# Side-chain mutations in a nanobody against a tRNA 2-thiouridine-synthesizing protein

A site built from helices and strands poses a double chemical problem: a binder has to cover nonpolar side chains while satisfying nearby charges and backbone groups. Here a 126-residue nanobody faced such a site on the tRNA 2-thiouridine-synthesizing protein of *Pseudoalteromonas ulvae*. All structures and outcomes were computed, not measured.

Target sequence: MTLHIISKTSQHVPLDKIKPIVSSNDTVLLIADACYDFARYQQINSQQLLLLAPDATARLSTDDLAQLNTITHSQWVELTLTHQQIISW

Starting binder: QVQLVESGGGLVQPGGSLRLSCAASGSISDVIFMGWYRQAPGKQRELVAHIFEDGRIYYADSVKGRFTISRDNAKNTVYLQMNSLKPEDTAVYYCNELREEEDSDDDGPPKLKLSWGQGTQVTVSS

Modelled complex:
């Protein structure tokens, strides 16, 4: 089970490179400017898509946030403890 | 392989202060996050404070206003200043960090590694 951390918009990180590497059992976490592109990253077939709450709330409308799963910094640190591998995009 | 060494633990009276240090064997200027967990007897480990590469700092609610995390990149060290200590702060304090793994020279995306120190005991008792 792998944690994929994406920090940039899809213009900087090609979705075609990410999709083949992400397993359906994996977690995808969006931080920083990647939060702007949540809709494109939803195309990834992962077990869950998460957004870092301070980054998401700074970048997204309330309506968009209502449909998304956000986490705290403490939950982010805890995710790193429960995943066997961590990849940064 | 980065090694983390905690120091500064000890016995202190309630209301006292301690400063913990976490010295890394390599540069800390490019770690994703670095900080502190604690584990008290009979309890699950608890996140205390972490500093992130973009400078953001996060504290557990139980320590806000009393603890301060800082880093000194020249010394490759992260500090935890603990003021107004309470008996419930008694725990083993662990430093950890997340950084890019040294063998990520493959064409694939960078792999990250989580590293831990061995812990330092803090005891707050009269």
């Amino acid at each position: 089970m792998t944690l994929h951390i994406i920090s940039k918009t899809s213009q900087h990180v090609p979705l075609d490179k990410i999709k083949p590497i992400v397993s359906s059992n994996d977690t995808v976490l969006l931080i920083a400017d990647a939060c702007y592109d949540f809709a494109r990253y939803q195309q990834i077939n992962s077990q869950q898509l998460l957004l870092l709450a301070p980054d998401a709330t700074a970048r997204l409308s309330t309506d968009d946030l209502a449909q998304l799963n956000t986490i705290t910094h403490s939950q982010w640190v805890e995710l790193t403890l429960t995943h066997q591998q961590i990849i940064s995009w | 392989q980065v090694q983390l060494v905690e120091s500064g633990g000890g016995l202190v009276q309630p209301g006292g202060s301690l400063r913990l240090s976490c010295a890394a064997s390599g540069s800390i200027s490019d770690v994703i996050f670095m900080g502190w967990y604690r584990q008290a007897p009979g309890k699950q480990r608890e996140l205390v404070a972490h500093i992130f590469e973009d400078g953001r700092i996060y504290y557990a609610d139980s320590v806000k206003g009393r603890f301060t995390i800082s880093r000194d990149n020249a010394k490759n060290t992260v500090y935890l200043q603990m003021n107004s200590l309470k008996p419930e702060d008694t725990a083993v304090y662990y430093c950890n960090e997340l950084r890019e793994e040294e063998d990520s020279d493959d064409d694939g995306p960078p792999k990250l590694k989580l590293s831990w120190g061995q812990g330092t005991q803090v005891t707050v008792s009269s």

Numbering ran sequentially along each chain, without an antibody scheme. At each step, a script mutated the incumbent, the best design so far, within its binding loops (CDR1, CDR2 and CDR3).

## Step 1: p.Phe33Gly

Phe33 in CDR1 rested against target Val77 and Thr80. After p.Phe33Gly, the binder was predicted to hold the target far more loosely than the incumbent did. No reliable arrangement emerged, probably because glycine left this helical patch uncovered.

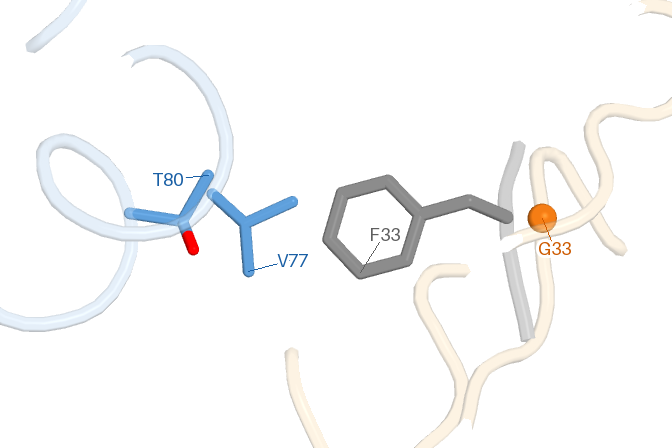
Binder p.Phe33Gly (old side chain gray, new orange) beside target Val77 and Thr80 (blue). In every panel, a dashed line is a polar contact in that particular model; the description keeps to bonds found in a majority of the models.

## Step 2: p.Tyr58Gln, p.Pro109Val

CDR2 Tyr58 grazed target His73, and CDR3 Pro109 lay against target Ile87 and Trp89. The pair gave a poorer predicted binder. Gln58 hydrogen-bonded to target His73, but Val109 lost target Trp89, which may have outweighed that gain.

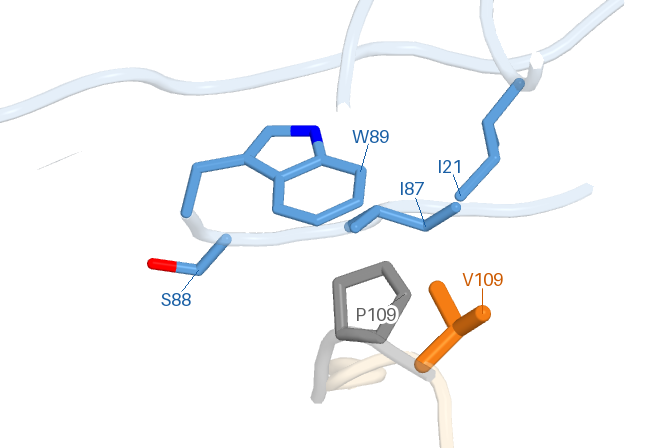
Binder p.Pro109Val with target Ile87, Ser88 and Trp89.

## Step 3: p.Asp30Arg, p.Ile32Phe, p.Gly108Tyr

CDR1 Ile32 touched target Trp76, while CDR1 Asp30 and CDR3 Gly108 lacked steady partners. The modelled variant outperformed the incumbent and replaced it. Phe32 spanned target Trp76 and Ser88, Arg30 brushed target Ser7 and Ser88, and Tyr108 made no lasting contact. Broader coverage plausibly helped, although no mutation was isolated.

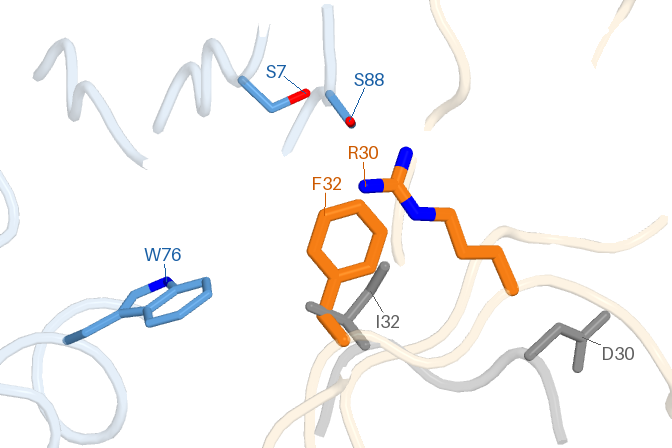
Binder p.Ile32Phe and p.Asp30Arg with target Ser7, Trp76 and Ser88.

## Step 4: p.Phe52Leu, p.Pro109Phe, p.Leu114Ala

CDR2 Phe52 covered target His73, Trp76 and Val77. In CDR3, Pro109 met target Ile87 and Trp89, and Leu114 met target Thr80 and Leu81. The computed verdict was reduced binding. Leu52 lost target Val77, Phe109 exchanged target Ile87 for Ile21, and Ala114 only grazed target Thr80, suggesting thinner nonpolar packing.

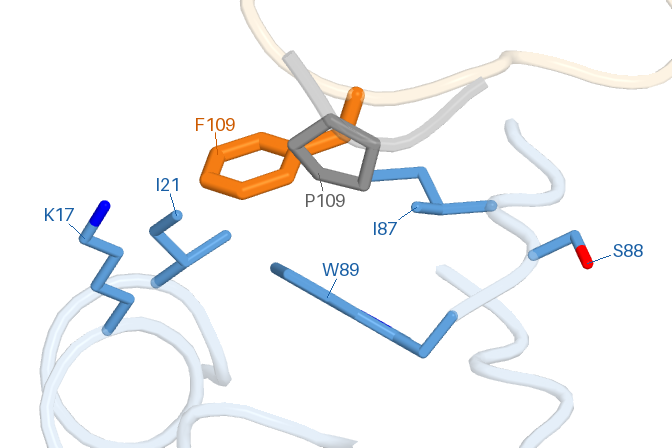
Binder p.Pro109Phe with target Ile21, Ile87 and Trp89.

## Step 5: p.Phe32Gly, p.Tyr58Lys, p.Leu114Glu

Binder Phe32 contacted target Trp76 and Ser88, Tyr58 target Ser74, and Leu114 target Thr80 and Leu81. Once these mutations were introduced, the predicted interaction weakened greatly, leaving no dependable complex. Removing rings and placing a carboxylate against nonpolar surface were both plausible causes.

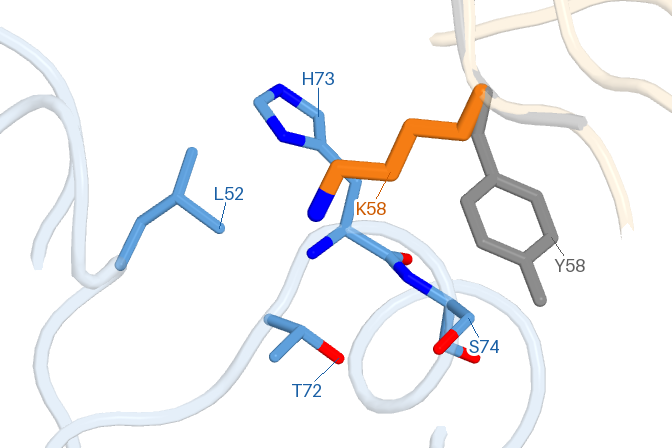
Binder p.Tyr58Lys, overlaid on the earlier design's pose, near target His73 and Ser74.

## Step 6: p.Arg56Lys, p.Pro109Asp, p.Leu114Gly

CDR2 Arg56 formed a salt bridge with target Asp55 and touched target Pro54 and His73. Binder Pro109 and Leu114 covered their strand and helix patches. After mutation, the modelled grip was far looser. Lys56 retained only target His73, while Asp109 and Gly114 scarcely reached the target. Lost CDR3 packing probably contributed.

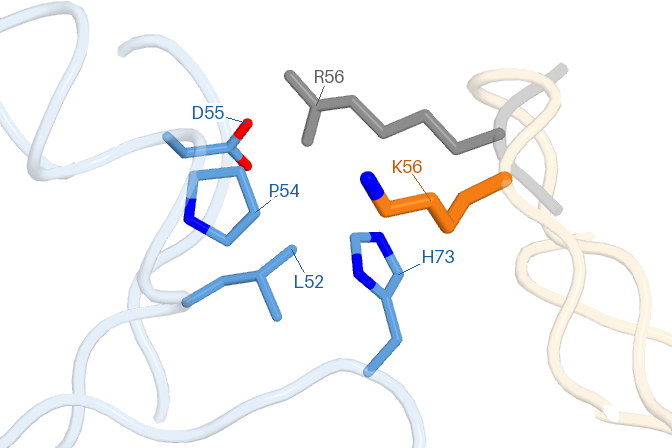
Binder p.Arg56Lys with target Pro54, Asp55 and His73.

## Step 7: p.Arg30Leu, p.Phe52Leu, p.Pro110His

Binder Arg30 brushed target Ser7 and Ser88, Phe52 covered the target helix, and CDR3 Pro110 shared a backbone hydrogen bond with target Ser88. The trio yielded a poorer predicted binder. His110 preserved that bond, but Leu30 disengaged and Leu52 kept only target His73, pointing to lost side-chain contact.

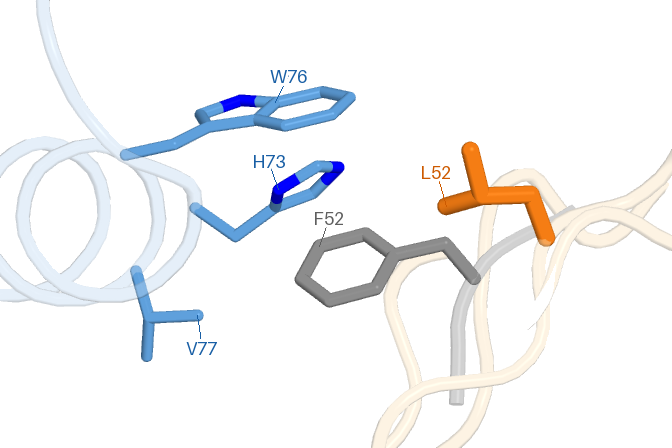
Binder p.Phe52Leu with target His73, Trp76 and Val77.

## Step 8: p.Leu98Pro

CDR3 Leu98 lightly touched target Ile5, Thr80 and Ile86. The proline variant greatly underperformed the incumbent in prediction and could not be placed reliably. Such faint contacts hardly explained this; proline, which restricts the backbone and lacks an amide hydrogen, may have distorted the loop's base.

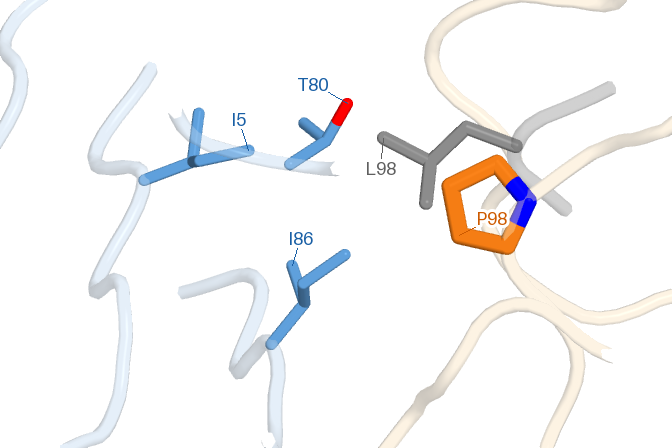
Binder p.Leu98Pro with target Ile5, Thr80 and Ile86.

## Step 9: p.Phe52Ile

Binder Phe52 bridged target His73, Trp76 and Val77. The verdict on p.Phe52Ile was reduced predicted binding. Isoleucine reached only target Trp76, suggesting that a compact, branched side chain could not match the ring's breadth.

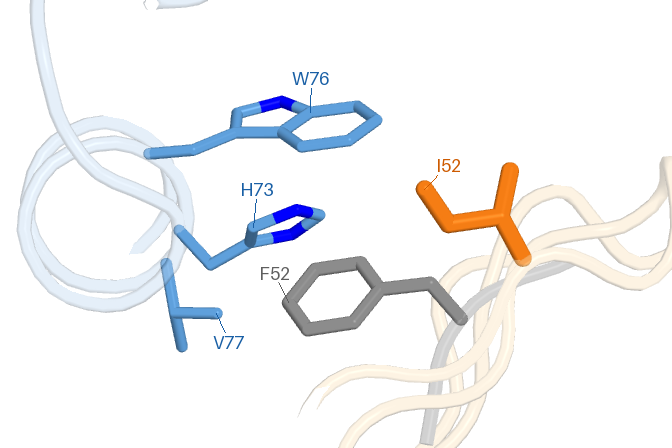
Binder p.Phe52Ile with target His73, Trp76 and Val77.

## Step 10: p.Phe52Trp, p.Arg56Lys

Binder Phe52 occupied the same patch, and Arg56 paired with target Asp55. Once both were replaced, the computed interaction weakened. Trp52 kept the ring's partners, Lys56 lost the salt bridge, and framework Leu47 left target Val77. The larger ring may have displaced its neighbours, but the two effects were not separated.

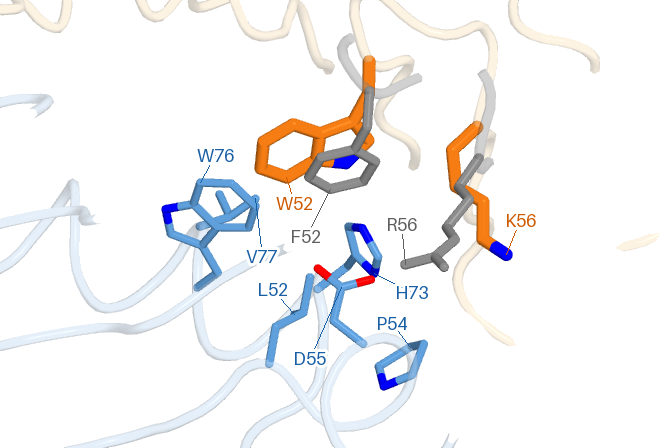
Binder p.Phe52Trp and p.Arg56Lys with target Asp55, His73, Trp76 and Val77.

## Step 11: p.Phe32Leu, p.Tyr58Gly

Binder Phe32 lay against target Trp76 and Ser88, and Tyr58 against target Ser74. After both mutations, the binder was expected to hold about as tightly as the incumbent, which stayed. Leu32 merely skimmed target Trp76 and Gly58 had no steady partner, so neither ring appeared essential.

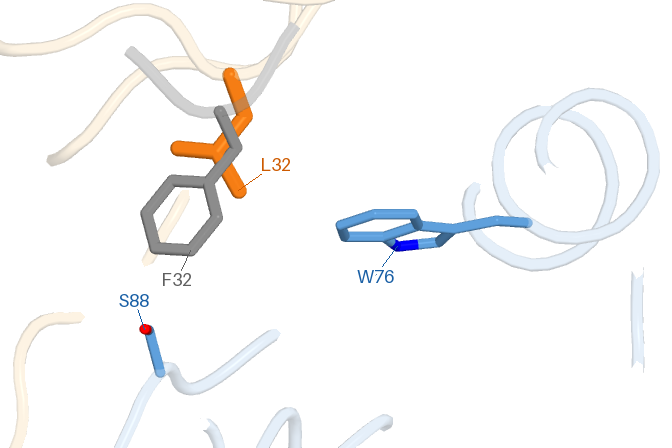
Binder p.Phe32Leu with target Trp76 and Ser88.

## Step 12: p.His50Ile, p.Arg56Phe

CDR2 His50 touched target Val77, and Arg56 engaged target Pro54, Asp55 and His73. The variant was predicted to be on par with the incumbent and was not kept. Ile50 maintained contact with target Val77 and Phe56 with target His73, suggesting that the salt bridge was dispensable.

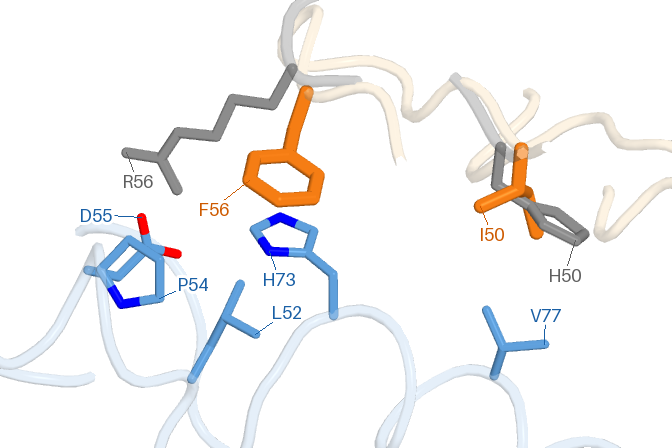
Binder p.His50Ile and p.Arg56Phe with target Asp55, His73 and Val77.

## Step 13: p.Phe33Asn

Binder Phe33 still covered target Val77 and Thr80. The modelled asparagine variant fell far short of the incumbent. Asn33 formed no stable contact; as with glycine, this implied a need for a large hydrophobic group.

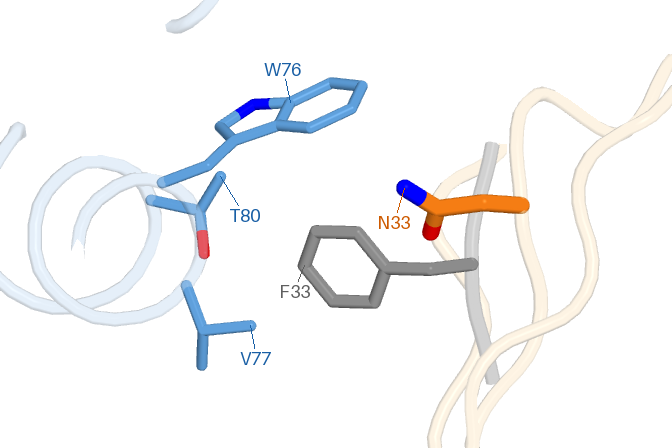
Binder p.Phe33Asn with target Trp76, Val77 and Thr80.

## Step 14: p.Arg56Ala

Binder Arg56 lay along target Pro54 and His73 while pairing with target Asp55. The computed verdict was improved binding, and the variant became the incumbent. Ala56 touched only target His73, so contacts did not explain the gain. The salt bridge perhaps failed to repay the cost of desolvating and immobilizing arginine.

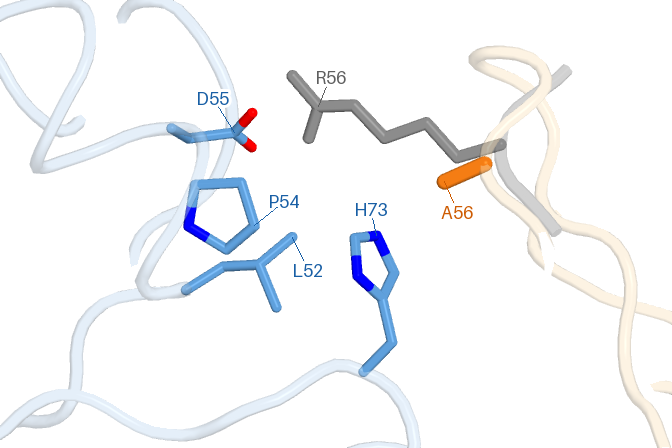
Binder p.Arg56Ala with target Pro54, Asp55 and His73.

## Step 15: p.Lys111Gly

CDR3 Lys111 brushed target Gln85, Ile86 and Ile87. Once glycine was introduced, the predicted interaction weakened. Gly111 grazed only target Ile86, and its flexibility may have loosened the segment paired with the target strand.

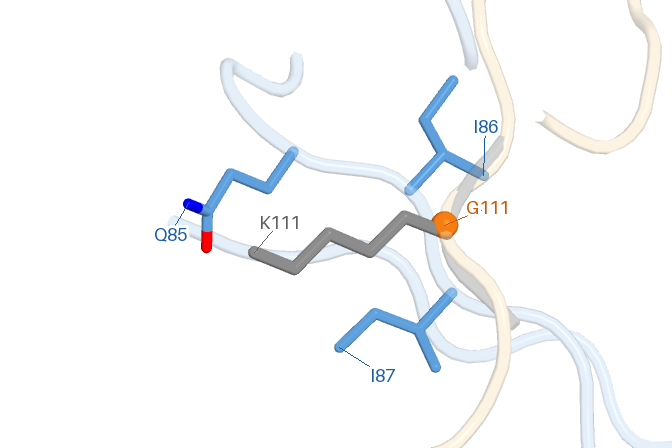
Binder p.Lys111Gly with target Gln85, Ile86 and Ile87.

## Step 16: p.Asp54Glu

CDR2 Asp54 sat near the like charge of target Asp55. After p.Asp54Glu, the modelled hold was about as tight, and the incumbent remained. Glu54 hydrogen-bonded to target His73, perhaps merely replacing a bond to water.

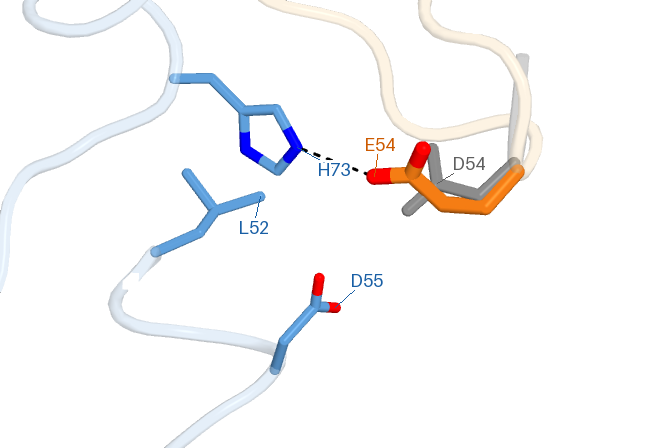
Binder p.Asp54Glu with target Leu52, Asp55 and His73.

## Step 17: p.Pro110Ala, p.Lys111Ile

Binder Pro110 bonded to the backbone of target Ser88, and Lys111 skimmed the same strand. The pair gave a better predicted binder and was carried forward. Ala110 kept the bond, and Ile111 brushed target Gln85 and Ile86. Binder Tyr108 now hydrogen-bonded to the backbone of target His12 and touched target Val13, while binder Leu98 settled against target Ile86. Isoleucine favors extended strands, so the pair may have reseated the loop.

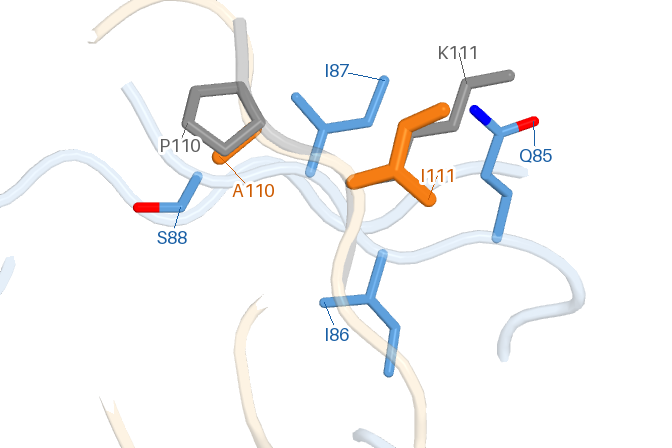
Binder p.Pro110Ala and p.Lys111Ile with target Gln85 through Ser88.

## Step 18: p.Phe32His, p.Phe33Tyr, p.Pro109Ser

Binder Phe32 contacted target Ile31, Trp76 and Ser88; Phe33, target Val77 and Thr80; and Pro109, target Ile87 and Trp89. The variant underperformed the incumbent in prediction. Tyr33 kept target Val77 and hydrogen-bonded to target Thr80, but His32 only grazed target Ser88, and Ser109 lost target Ile87. Added polarity apparently did not offset the lost packing.

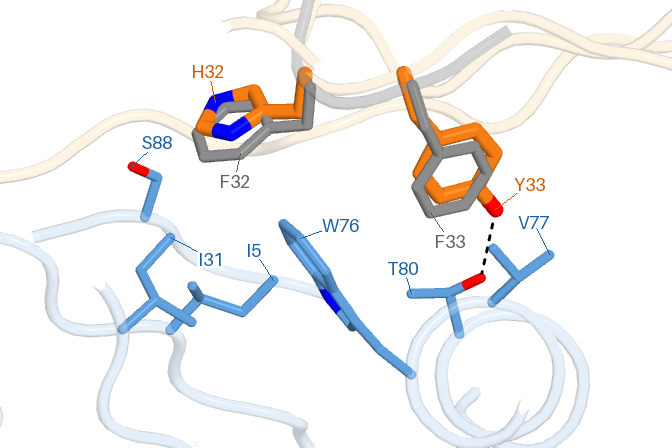
Binder p.Phe32His and p.Phe33Tyr with target Trp76, Val77, Thr80 and Ser88.

## The resulting design and the target's preferences

The best design came from step 17 and was predicted to bind far better than the start. It carried p.Asp30Arg, p.Ile32Phe, p.Arg56Ala, p.Gly108Tyr, p.Pro110Ala and p.Lys111Ile.

Final binder: QVQLVESGGGLVQPGGSLRLSCAASGSISRVFFMGWYRQAPGKQRELVAHIFEDGAIYYADSVKGRFTISRDNAKNTVYLQMNSLKPEDTAVYYCNELREEEDSDDDYPAILKLSWGQGTQVTVSS

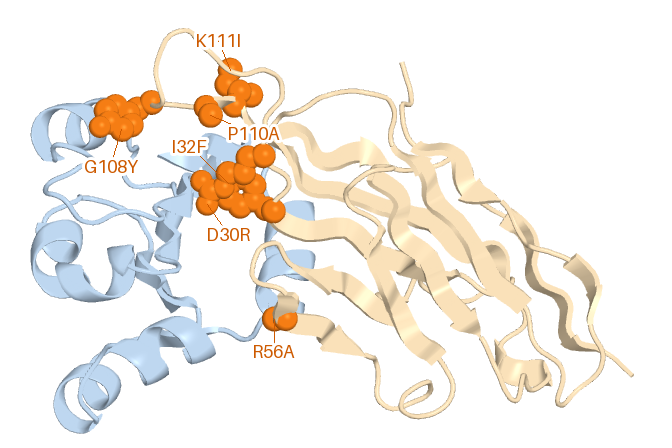
The final complex, with the target pale blue, the binder pale orange and altered side chains as orange spheres.

The predictions favored hydrophobic cover of the target helix from His73 to Leu81, most clearly by phenylalanine at binder positions 33 and 52. Framework Tyr37, Leu47 and Trp116 also lined it but were never mutated. Along the target strand, binder positions 110 and 112 supplied backbone hydrogen bonds, and Ala110 with Ile111 was preferred. Binder Pro109 and Leu114 appeared worth keeping as nonpolar contacts, although both were changed only in combinations. Binder Arg30, Phe32 and Tyr108 helped as a group, and position 56 favored small, neutral alanine over arginine.

The predictions disfavored glycine or asparagine at binder position 33, branched aliphatic residues at 52, proline at 98 and glycine at 111. Overall, they rewarded preserving nonpolar packing and loop shape more consistently than adding side-chain hydrogen bonds.